Scientist: The target is a PD-(D/E)XK nuclease superfamily protein from Actinomycetes, possibly a single domain of it.

Target sequence: MTADPRSFVRPDGTFDLPKMISEFTEFWMEHGEFLTSRDYYHEAAPQLVLMGFLQRVVNGGGYVDREYGVGTGRTDLLIRWPHTAEDGTRRLQREALELKVWREGRADPLRAGLGQLDRYLDRLGLATGVLVIFDQRPNAEDIVERTVITTATSPAGRTVTLVRA

Starting nanobody sequence: EVQLVESGGGLVQPGGSLRLSCTTSTSFFKKYNMGWYRQAPGKQRELVASIESSGAAVYADSMKGRFTISRDNARNTVFLEMNNLTTEDTAVYYCNAKLLIRIGDIRNYWGQGTQVTVSS

Modelled complex:
Amino acid sequence: MTADPRSFVRPDGTFDLPKMISEFTEFWMEHGEFLTSRDYYHEAAPQLVLMGFLQRVVNGGGYVDREYGVGTGRTDLLIRWPHTAEDGTRRLQREALELKVWREGRADPLRAGLGQLDRYLDRLGLATGVLVIFDQRPNAEDIVERTVITTATSPAGRTVTLVRA
Amino acid sequence: EVQLVESGGGLVQPGGSLRLSCTTSTSFFKKYNMGWYRQAPGKQRELVASIESSGAAVYADSMKGRFTISRDNARNTVFLEMNNLTTEDTAVYYCNAKLLIRIGDIRNYWGQGTQVTVSS
């Protein structure tokens, strides 16, 4: 196992989802505007920026499964992180994310996104997950001011992590 | 610790309306996900509605559009407008504030509750 100064693996072998999200939001505040701008010739959809970040983070230790909702601006992601528990058994950590893009002329996708995350978590049998909303409206707040990690309560009553970016 | 003080409960006839208010003691109100829950006698506490700092609201599937949550960040207050009330809405209504300290670490604060009774 190659040591990585920015390792996202906890001492018990599990994937450090909180650290990943925190480091992604720092990366996003620094680079997200440039990476998604037409002015740089390689305009990336915000969900692709996150997926690229995740693939780099899990490389060699885990997997990112994805499902796209064509024409809806939604992406379901599942991080699968195999590891060996302290008792020697092989375990699979699963972390679910729902990605939404908020574009001009559309309502805040929070309610719809939480409903979609509920259905995704139901299929997976998971108690919680992460909703990421990329605010890509022309009138959005400055990227540093709008990029926040907080909590939300889904229609099914789940408390989930909410990232606005 | 955050204190939450509910008001606006009381006795109302079926078909009536009430407005609940909850004022918080924290100067960091804007960071909290606020909500209303209710608990009828002998039942579990259930979500009614929650509202994120931006004003975006989420309603439990069972509420069917009769209730509206809103917040006033300048006055550290969250509201629940309840319309077309039925006897099934009789419960103690609780204000809730949630703050994410870090992922996996959520602080969860409750008010003492305000009684809503719907009877003819």

Colleague: All structures and binding changes discussed here are computed predictions, not measurements.

Scientist: Round one is p.Ile106Asn in the binder's CDR3, where isoleucine just grazes target Thr151 and Thr159. What happens?

Colleague: Predicted affinity falls, so the starting design stays. The variant cannot be placed reliably on the target. Those strand threonines carry methyl groups, which may suit a nonpolar neighbour better than an amide.

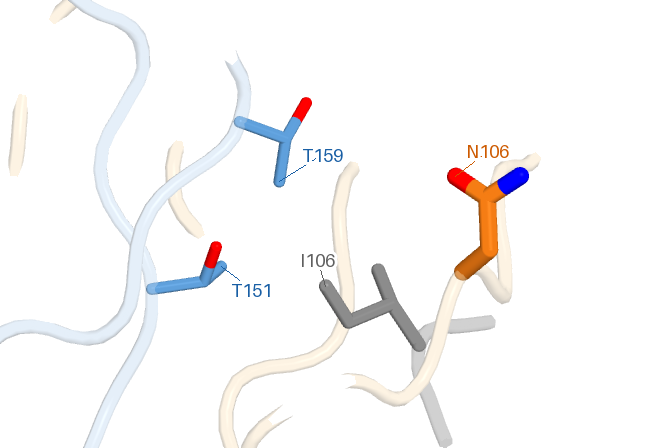
Binder p.Ile106Asn on the earlier pose near target Thr151 and Thr159, with the old side chain gray, the new one orange and target residues blue. Dashes in these pictures mark polar contacts in a single prediction; the discussion ignores those that don't recur across predictions.

Scientist: In CDR1, Asn33 rests against target Thr151 and hydrogen-bonds to its backbone. What does p.Asn33Tyr do?

Colleague: It is predicted to strengthen binding greatly, and becomes part of the best design so far. Tyrosine lies along target Thr151, Ala152 and Thr153, with a hydrogen bond to the Thr153 backbone. The ring probably helps by covering more of the strand while the residue still provides a polar anchor.

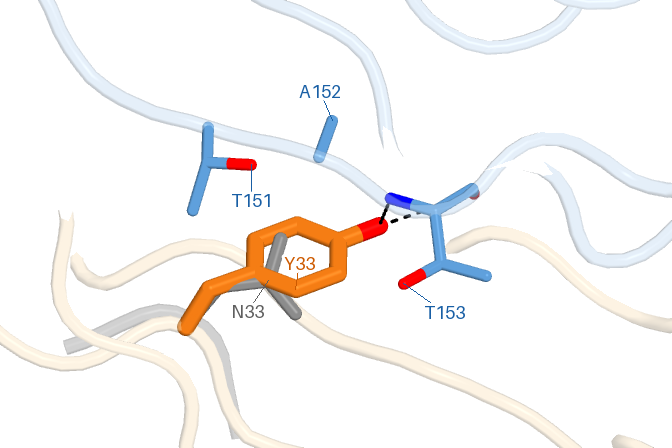
Binder p.Asn33Tyr with target Thr151, Ala152 and Thr153.

Scientist: On that background, what about p.Leu100Ile? This CDR3 leucine sits against target Ile149, Thr150 and Thr151.

Colleague: It comes out far behind in the prediction, and leucine stays. No dependable pose emerges. The two side chains are equally large, so shape is the likely issue: isoleucine branches next to the backbone and may fit this strand poorly.

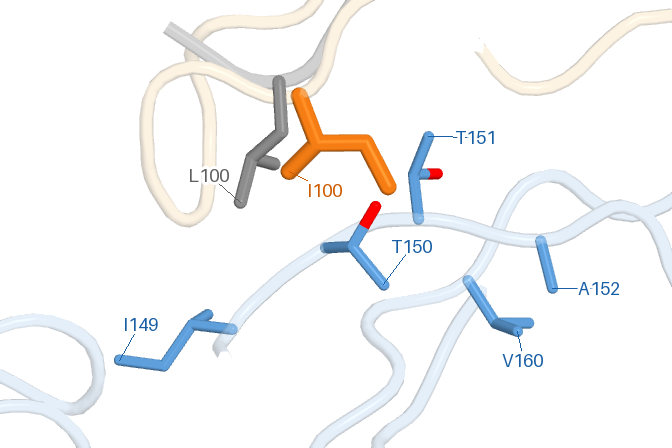
Binder p.Leu100Ile laid onto the earlier pose, near target Ile149, Thr150 and Thr151.

Scientist: Round four is p.Tyr59His in CDR2. The tyrosine's backbone hydrogen-bonds to target Arg111.

Colleague: Predicted affinity falls sharply, so the replacement is dropped. Histidine keeps the same backbone bond, and the contacts therefore do not explain the loss.

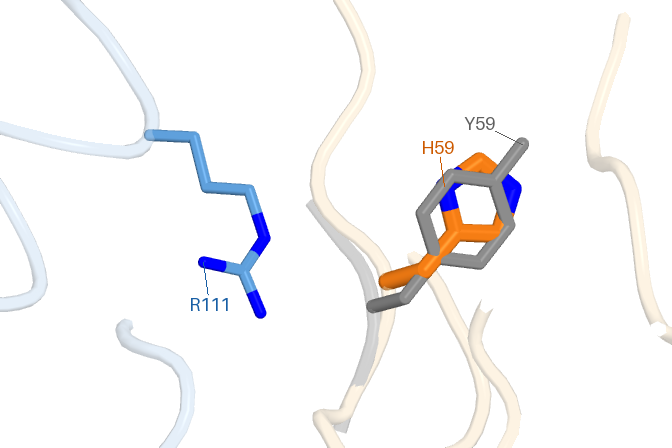
Binder p.Tyr59His beside target Arg111.

Scientist: Also in CDR2, Ala56 lightly brushes target Asp108, Leu110 and Arg164. How does p.Ala56Tyr fare?

Colleague: It is predicted to weaken binding substantially and is not kept. Its placement is uncertain, but an aromatic ring may be too bulky for the space among those target residues.

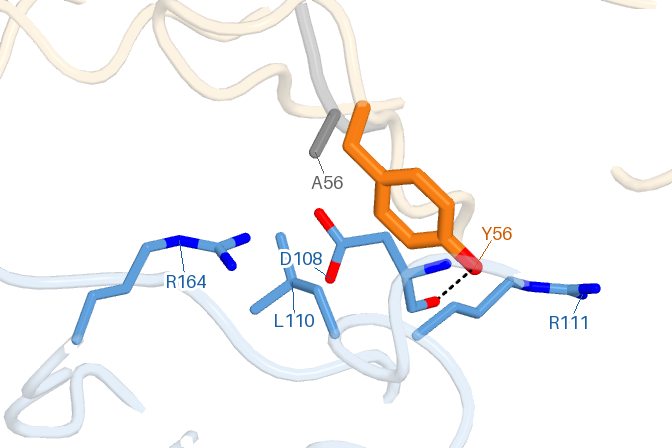
Binder p.Ala56Tyr with target Asp108, Leu110, Arg111 and Arg164.

Scientist: Round six combines p.Tyr59Val and p.Leu100Ala. Binder Tyr59 has its backbone bond to target Arg111, and binder Leu100 covers target Ile149 through Thr151.

Colleague: The pair lands far behind the best design so far in the prediction, without a trustworthy pose. Alanine would offer the strand much less surface, and valine might disturb CDR2, but their effects cannot be separated. Neither is carried forward.

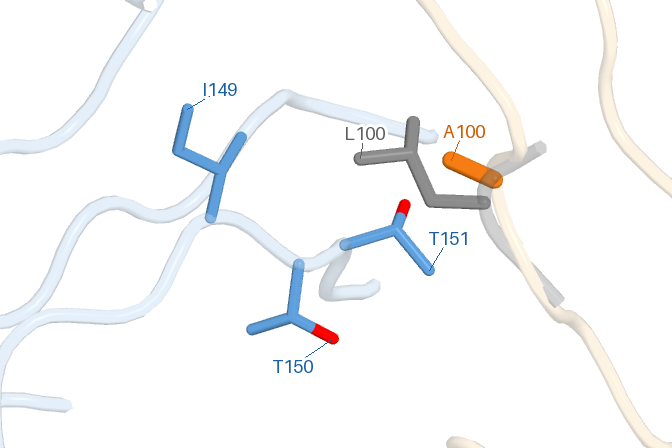
Binder p.Leu100Ala overlaid on the earlier pose, with target Ile149, Thr150 and Thr151.

Scientist: And p.Ser54Asp together with p.Leu100Ile? Ser54 in CDR2 has no steady partner on the target, while the leucine has those same strand contacts.

Colleague: Predicted affinity falls steeply, and both are set aside. The binding arrangement is unresolved. The isoleucine replacement was already very costly alone and could account for this; aspartate does not rescue it, though its own effect is unknown.

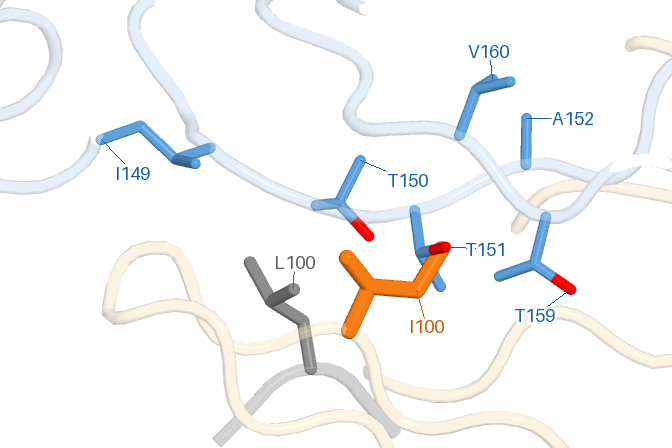
Binder p.Leu100Ile on the earlier pose, with target Ile149 through Ala152, Thr159 and Val160.

Scientist: Round eight is p.Ala56Val, at the alanine that skims target Asp108, Leu110 and Arg164. What is the result?

Colleague: Predicted affinity rises, and Val56 joins Tyr33 in the best design so far. Valine settles against target Asp108 and Leu110. Nearby, binder Glu52 gains contact with target Leu110, and the backbone of binder Ala57 hydrogen-bonds to target Arg111, although binder Asp61 loses its salt bridge to that arginine. A modest increase in nonpolar bulk seems to seat the loop more snugly.

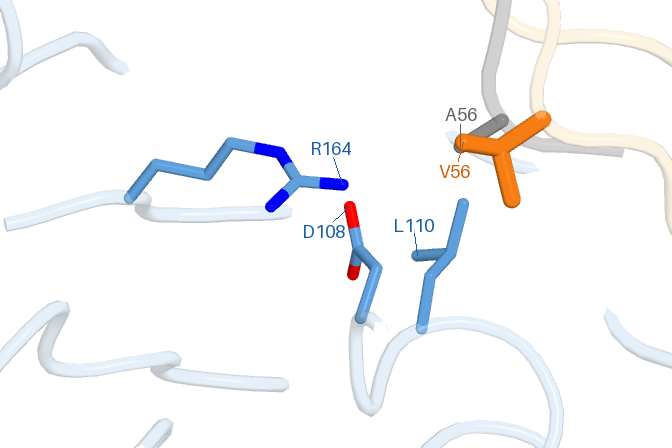
Binder p.Ala56Val with target Asp108, Leu110 and Arg164.

Scientist: With that valine against target Asp108 and Leu110, what does p.Val56Lys do?

Colleague: It is predicted to weaken binding greatly, so valine remains. There is no reliable pose. Lysine could in principle pair with target Asp108, but its long, positive side chain may sit badly beside target Leu110 and Arg164.

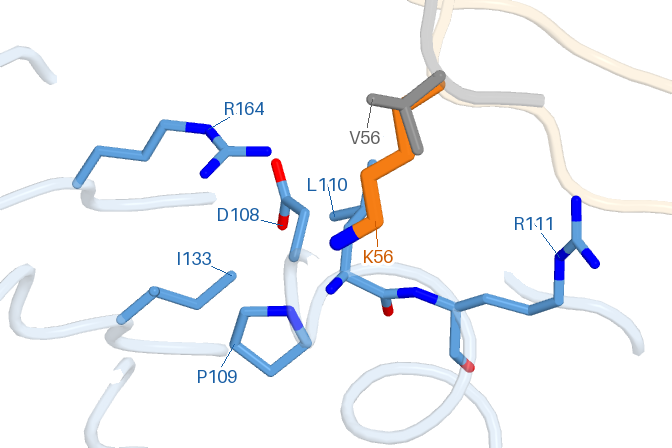
Binder p.Val56Lys placed on the earlier pose, near target Asp108, Leu110, Arg111 and Arg164.

Scientist: Round ten is p.Tyr59Ala. In the best design so far, this tyrosine makes only glancing contact with target Arg111 and Pro155.

Colleague: The variant comes out behind in the prediction, and tyrosine stays. Alanine retains a faint touch on target Pro155, while binder Val58 loses its contact with target Leu114. The tyrosine may help position its neighbours in a way that smaller residues cannot.

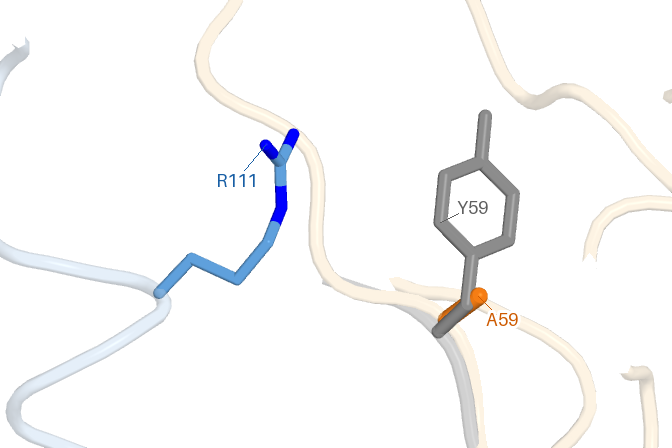
Binder p.Tyr59Ala beside target Arg111.

Scientist: What about p.Ala57Val, at the CDR2 alanine whose backbone bonds to target Arg111?

Colleague: There is a large fall in predicted affinity, so alanine is retained. Valine only brushes the arginine, and the hydrogen bond is gone. Its branched side chain may push the backbone out of bonding position.

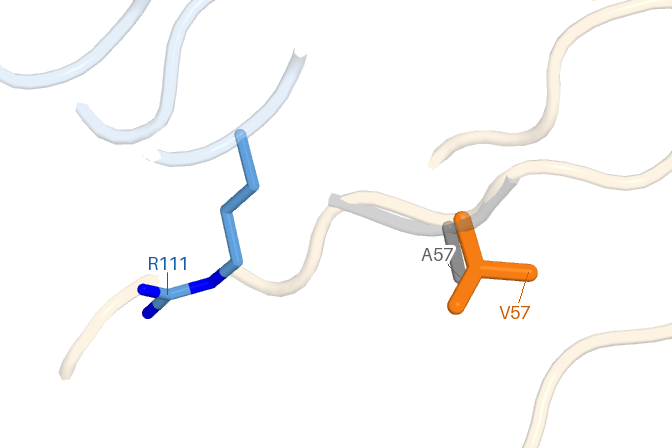
Binder p.Ala57Val beside target Arg111.

Scientist: Next door, binder Val58 nestles against target Leu114 and Pro155. How does p.Val58Thr compare?

Colleague: It comes out far behind in the prediction and is discarded, with no clear placement on the target. Threonine has nearly valine's shape but swaps a methyl for a hydroxyl, which probably gives up water without finding a good partner on this nonpolar patch.

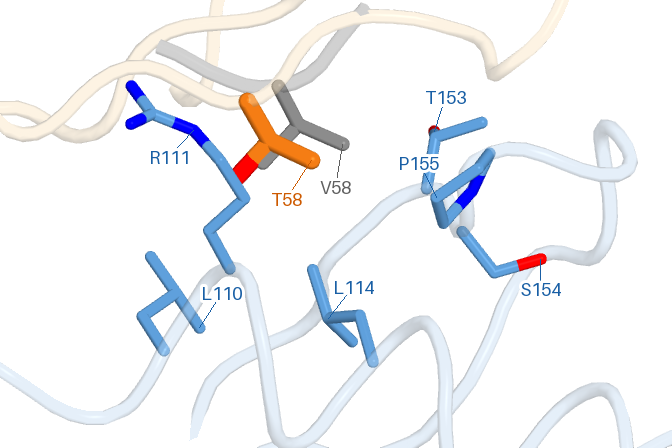
Binder p.Val58Thr among target residues including Leu110, Leu114 and Pro155.

Scientist: Round thirteen is p.Glu52Gln. This CDR2 glutamate forms a salt bridge with target Arg164 and touches target Leu110, but also lies near the negative charge of target Asp108.

Colleague: Predicted affinity falls a long way, and glutamate stays. The variant's pose is uncertain. A neutral amide would remove both the repulsion and the salt bridge, so the attraction to the arginine appears to matter more.

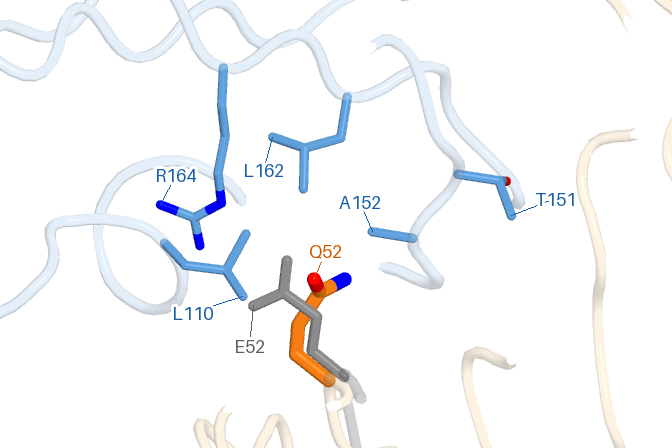
Binder p.Glu52Gln with target Leu110, Leu162 and Arg164.

Scientist: Binder Tyr33 spans target Thr151 through Thr153 and bonds to the Thr153 backbone. What follows from p.Tyr33Arg?

Colleague: Binding is predicted to weaken severely, so tyrosine is kept. No convincing pose is found. Arginine can donate hydrogen bonds, but a flexible, charged chain is probably a poor substitute for a rigid ring lying along the strand.

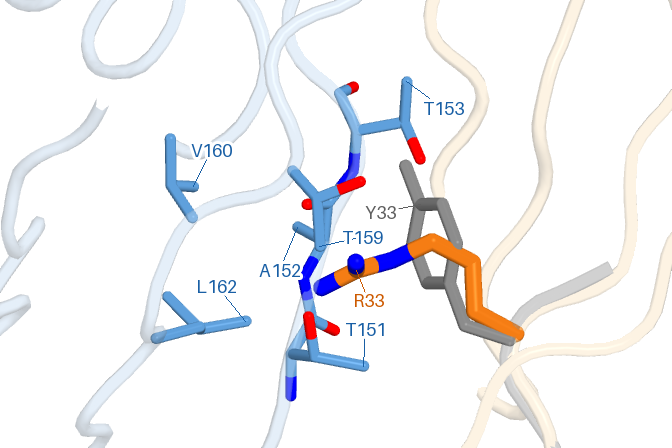
Binder p.Tyr33Arg superimposed on the earlier pose, near target Thr151, Ala152 and Thr153.

Scientist: In CDR3, Lys98 now only skirts target Thr151, Thr153 and Thr159. What about p.Lys98Asn?

Colleague: The prediction puts it far behind, and lysine remains. The variant has no settled pose, and such light contacts do not explain so large a loss. Lysine might support the loop's shape, though that is conjecture.

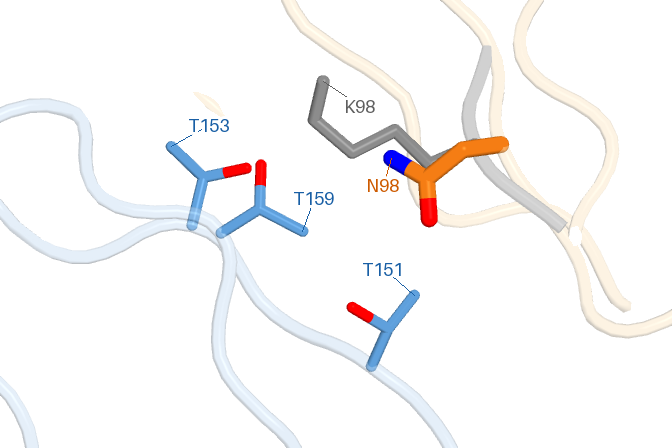
Binder p.Lys98Asn on the earlier pose, with target Thr151, Thr153 and Thr159.

Scientist: Round sixteen is p.Leu100Ser, at the leucine lying over target Ile149, Thr150 and Thr151.

Colleague: Predicted affinity falls heavily, leaving the best design so far unchanged. The complex cannot be modelled with confidence. Small, polar serine presumably cannot reproduce leucine's fit, and the earlier isoleucine result suggests that nonpolar bulk alone is not enough either.

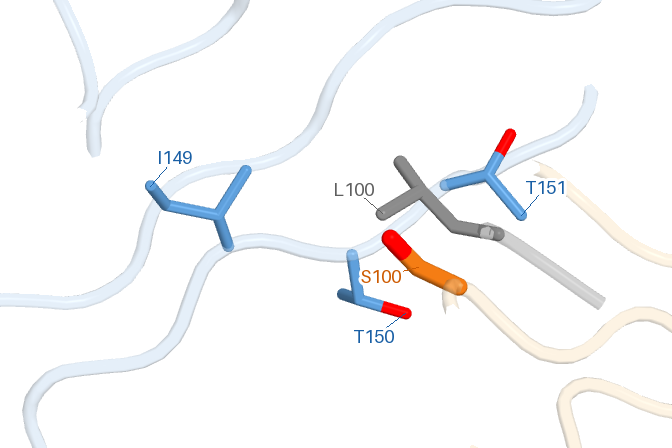
Binder p.Leu100Ser with target Ile149, Thr150 and Thr151.

Scientist: What happens with p.Phe28Asp and p.Ile106Val together? Phe28 in CDR1 has no lasting target contact, while binder Ile106 now rests on target Thr151.

Colleague: The pair is predicted to strengthen binding, and both replacements are kept. Binder Val106 lies against target Thr151 and Thr159, while binder Asp28 has no steady partner. Valine may fit the threonines more neatly, or aspartate may act indirectly; neither appears alone, so the credit cannot be assigned.

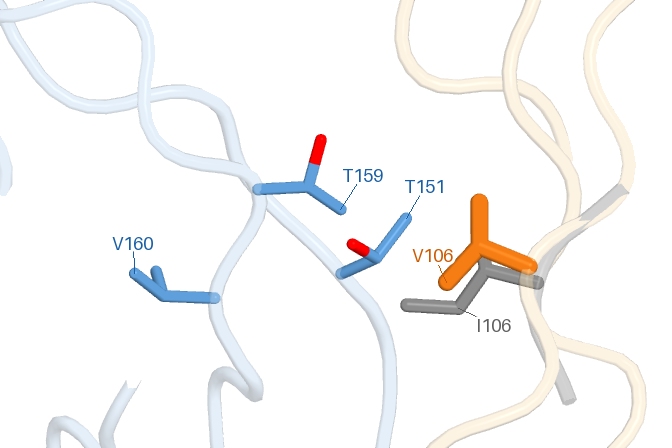
Binder p.Ile106Val with target Thr151, Thr159 and Val160.

Scientist: Which design is best overall?

Colleague: The one carrying p.Phe28Asp, p.Asn33Tyr, p.Ala56Val and p.Ile106Val. It comes out far ahead of the start in the prediction, with a confidently modelled interface.

Final sequence: EVQLVESGGGLVQPGGSLRLSCTTSTSDFKKYYMGWYRQAPGKQRELVASIESSGVAVYADSMKGRFTISRDNARNTVFLEMNNLTTEDTAVYYCNAKLLIRIGDVRNYWGQGTQVTVSS

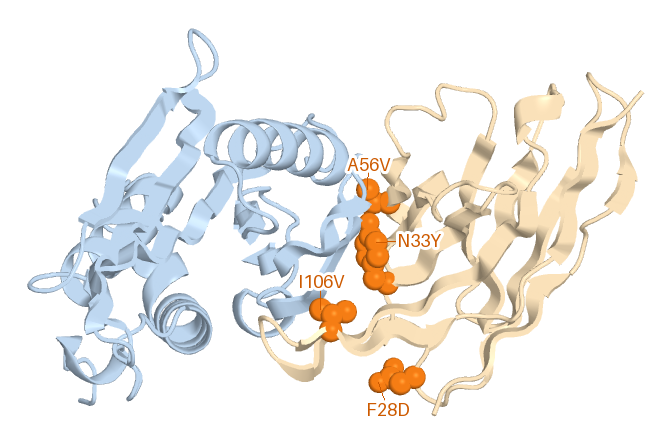
The whole final complex, with the target pale blue, the binder pale orange and side chains that differ from the start as orange spheres.

Scientist: So what does this target want from a binder?

Colleague: The predictions favor close-fitting cover for its threonine-rich strands. Binder Tyr33 supplies a ring along target Thr151 through Thr153 and, like binder Ser50, hydrogen-bonds to the Thr153 backbone. Binder position 100 favors leucine's particular shape over target Ile149 through Thr151, and position 106 suits a compact nonpolar residue. Binder Leu47 and Ile103 extend the nonpolar contact, the latter reaching target Pro18 and Ile21, though neither is varied here.

Around the target's Leu110, Leu114 and Pro155, the predictions favor valines at binder positions 56 and 58, with a small alanine between them and a negative charge at 52 to pair with target Arg164. They argue against a bulky ring or lysine at binder position 56, a hydroxyl at 58, arginine at 33, and small polar residues at 100 or 106. They also favor keeping binder Tyr59 and Lys98, since even residues with little direct contact can be costly to replace.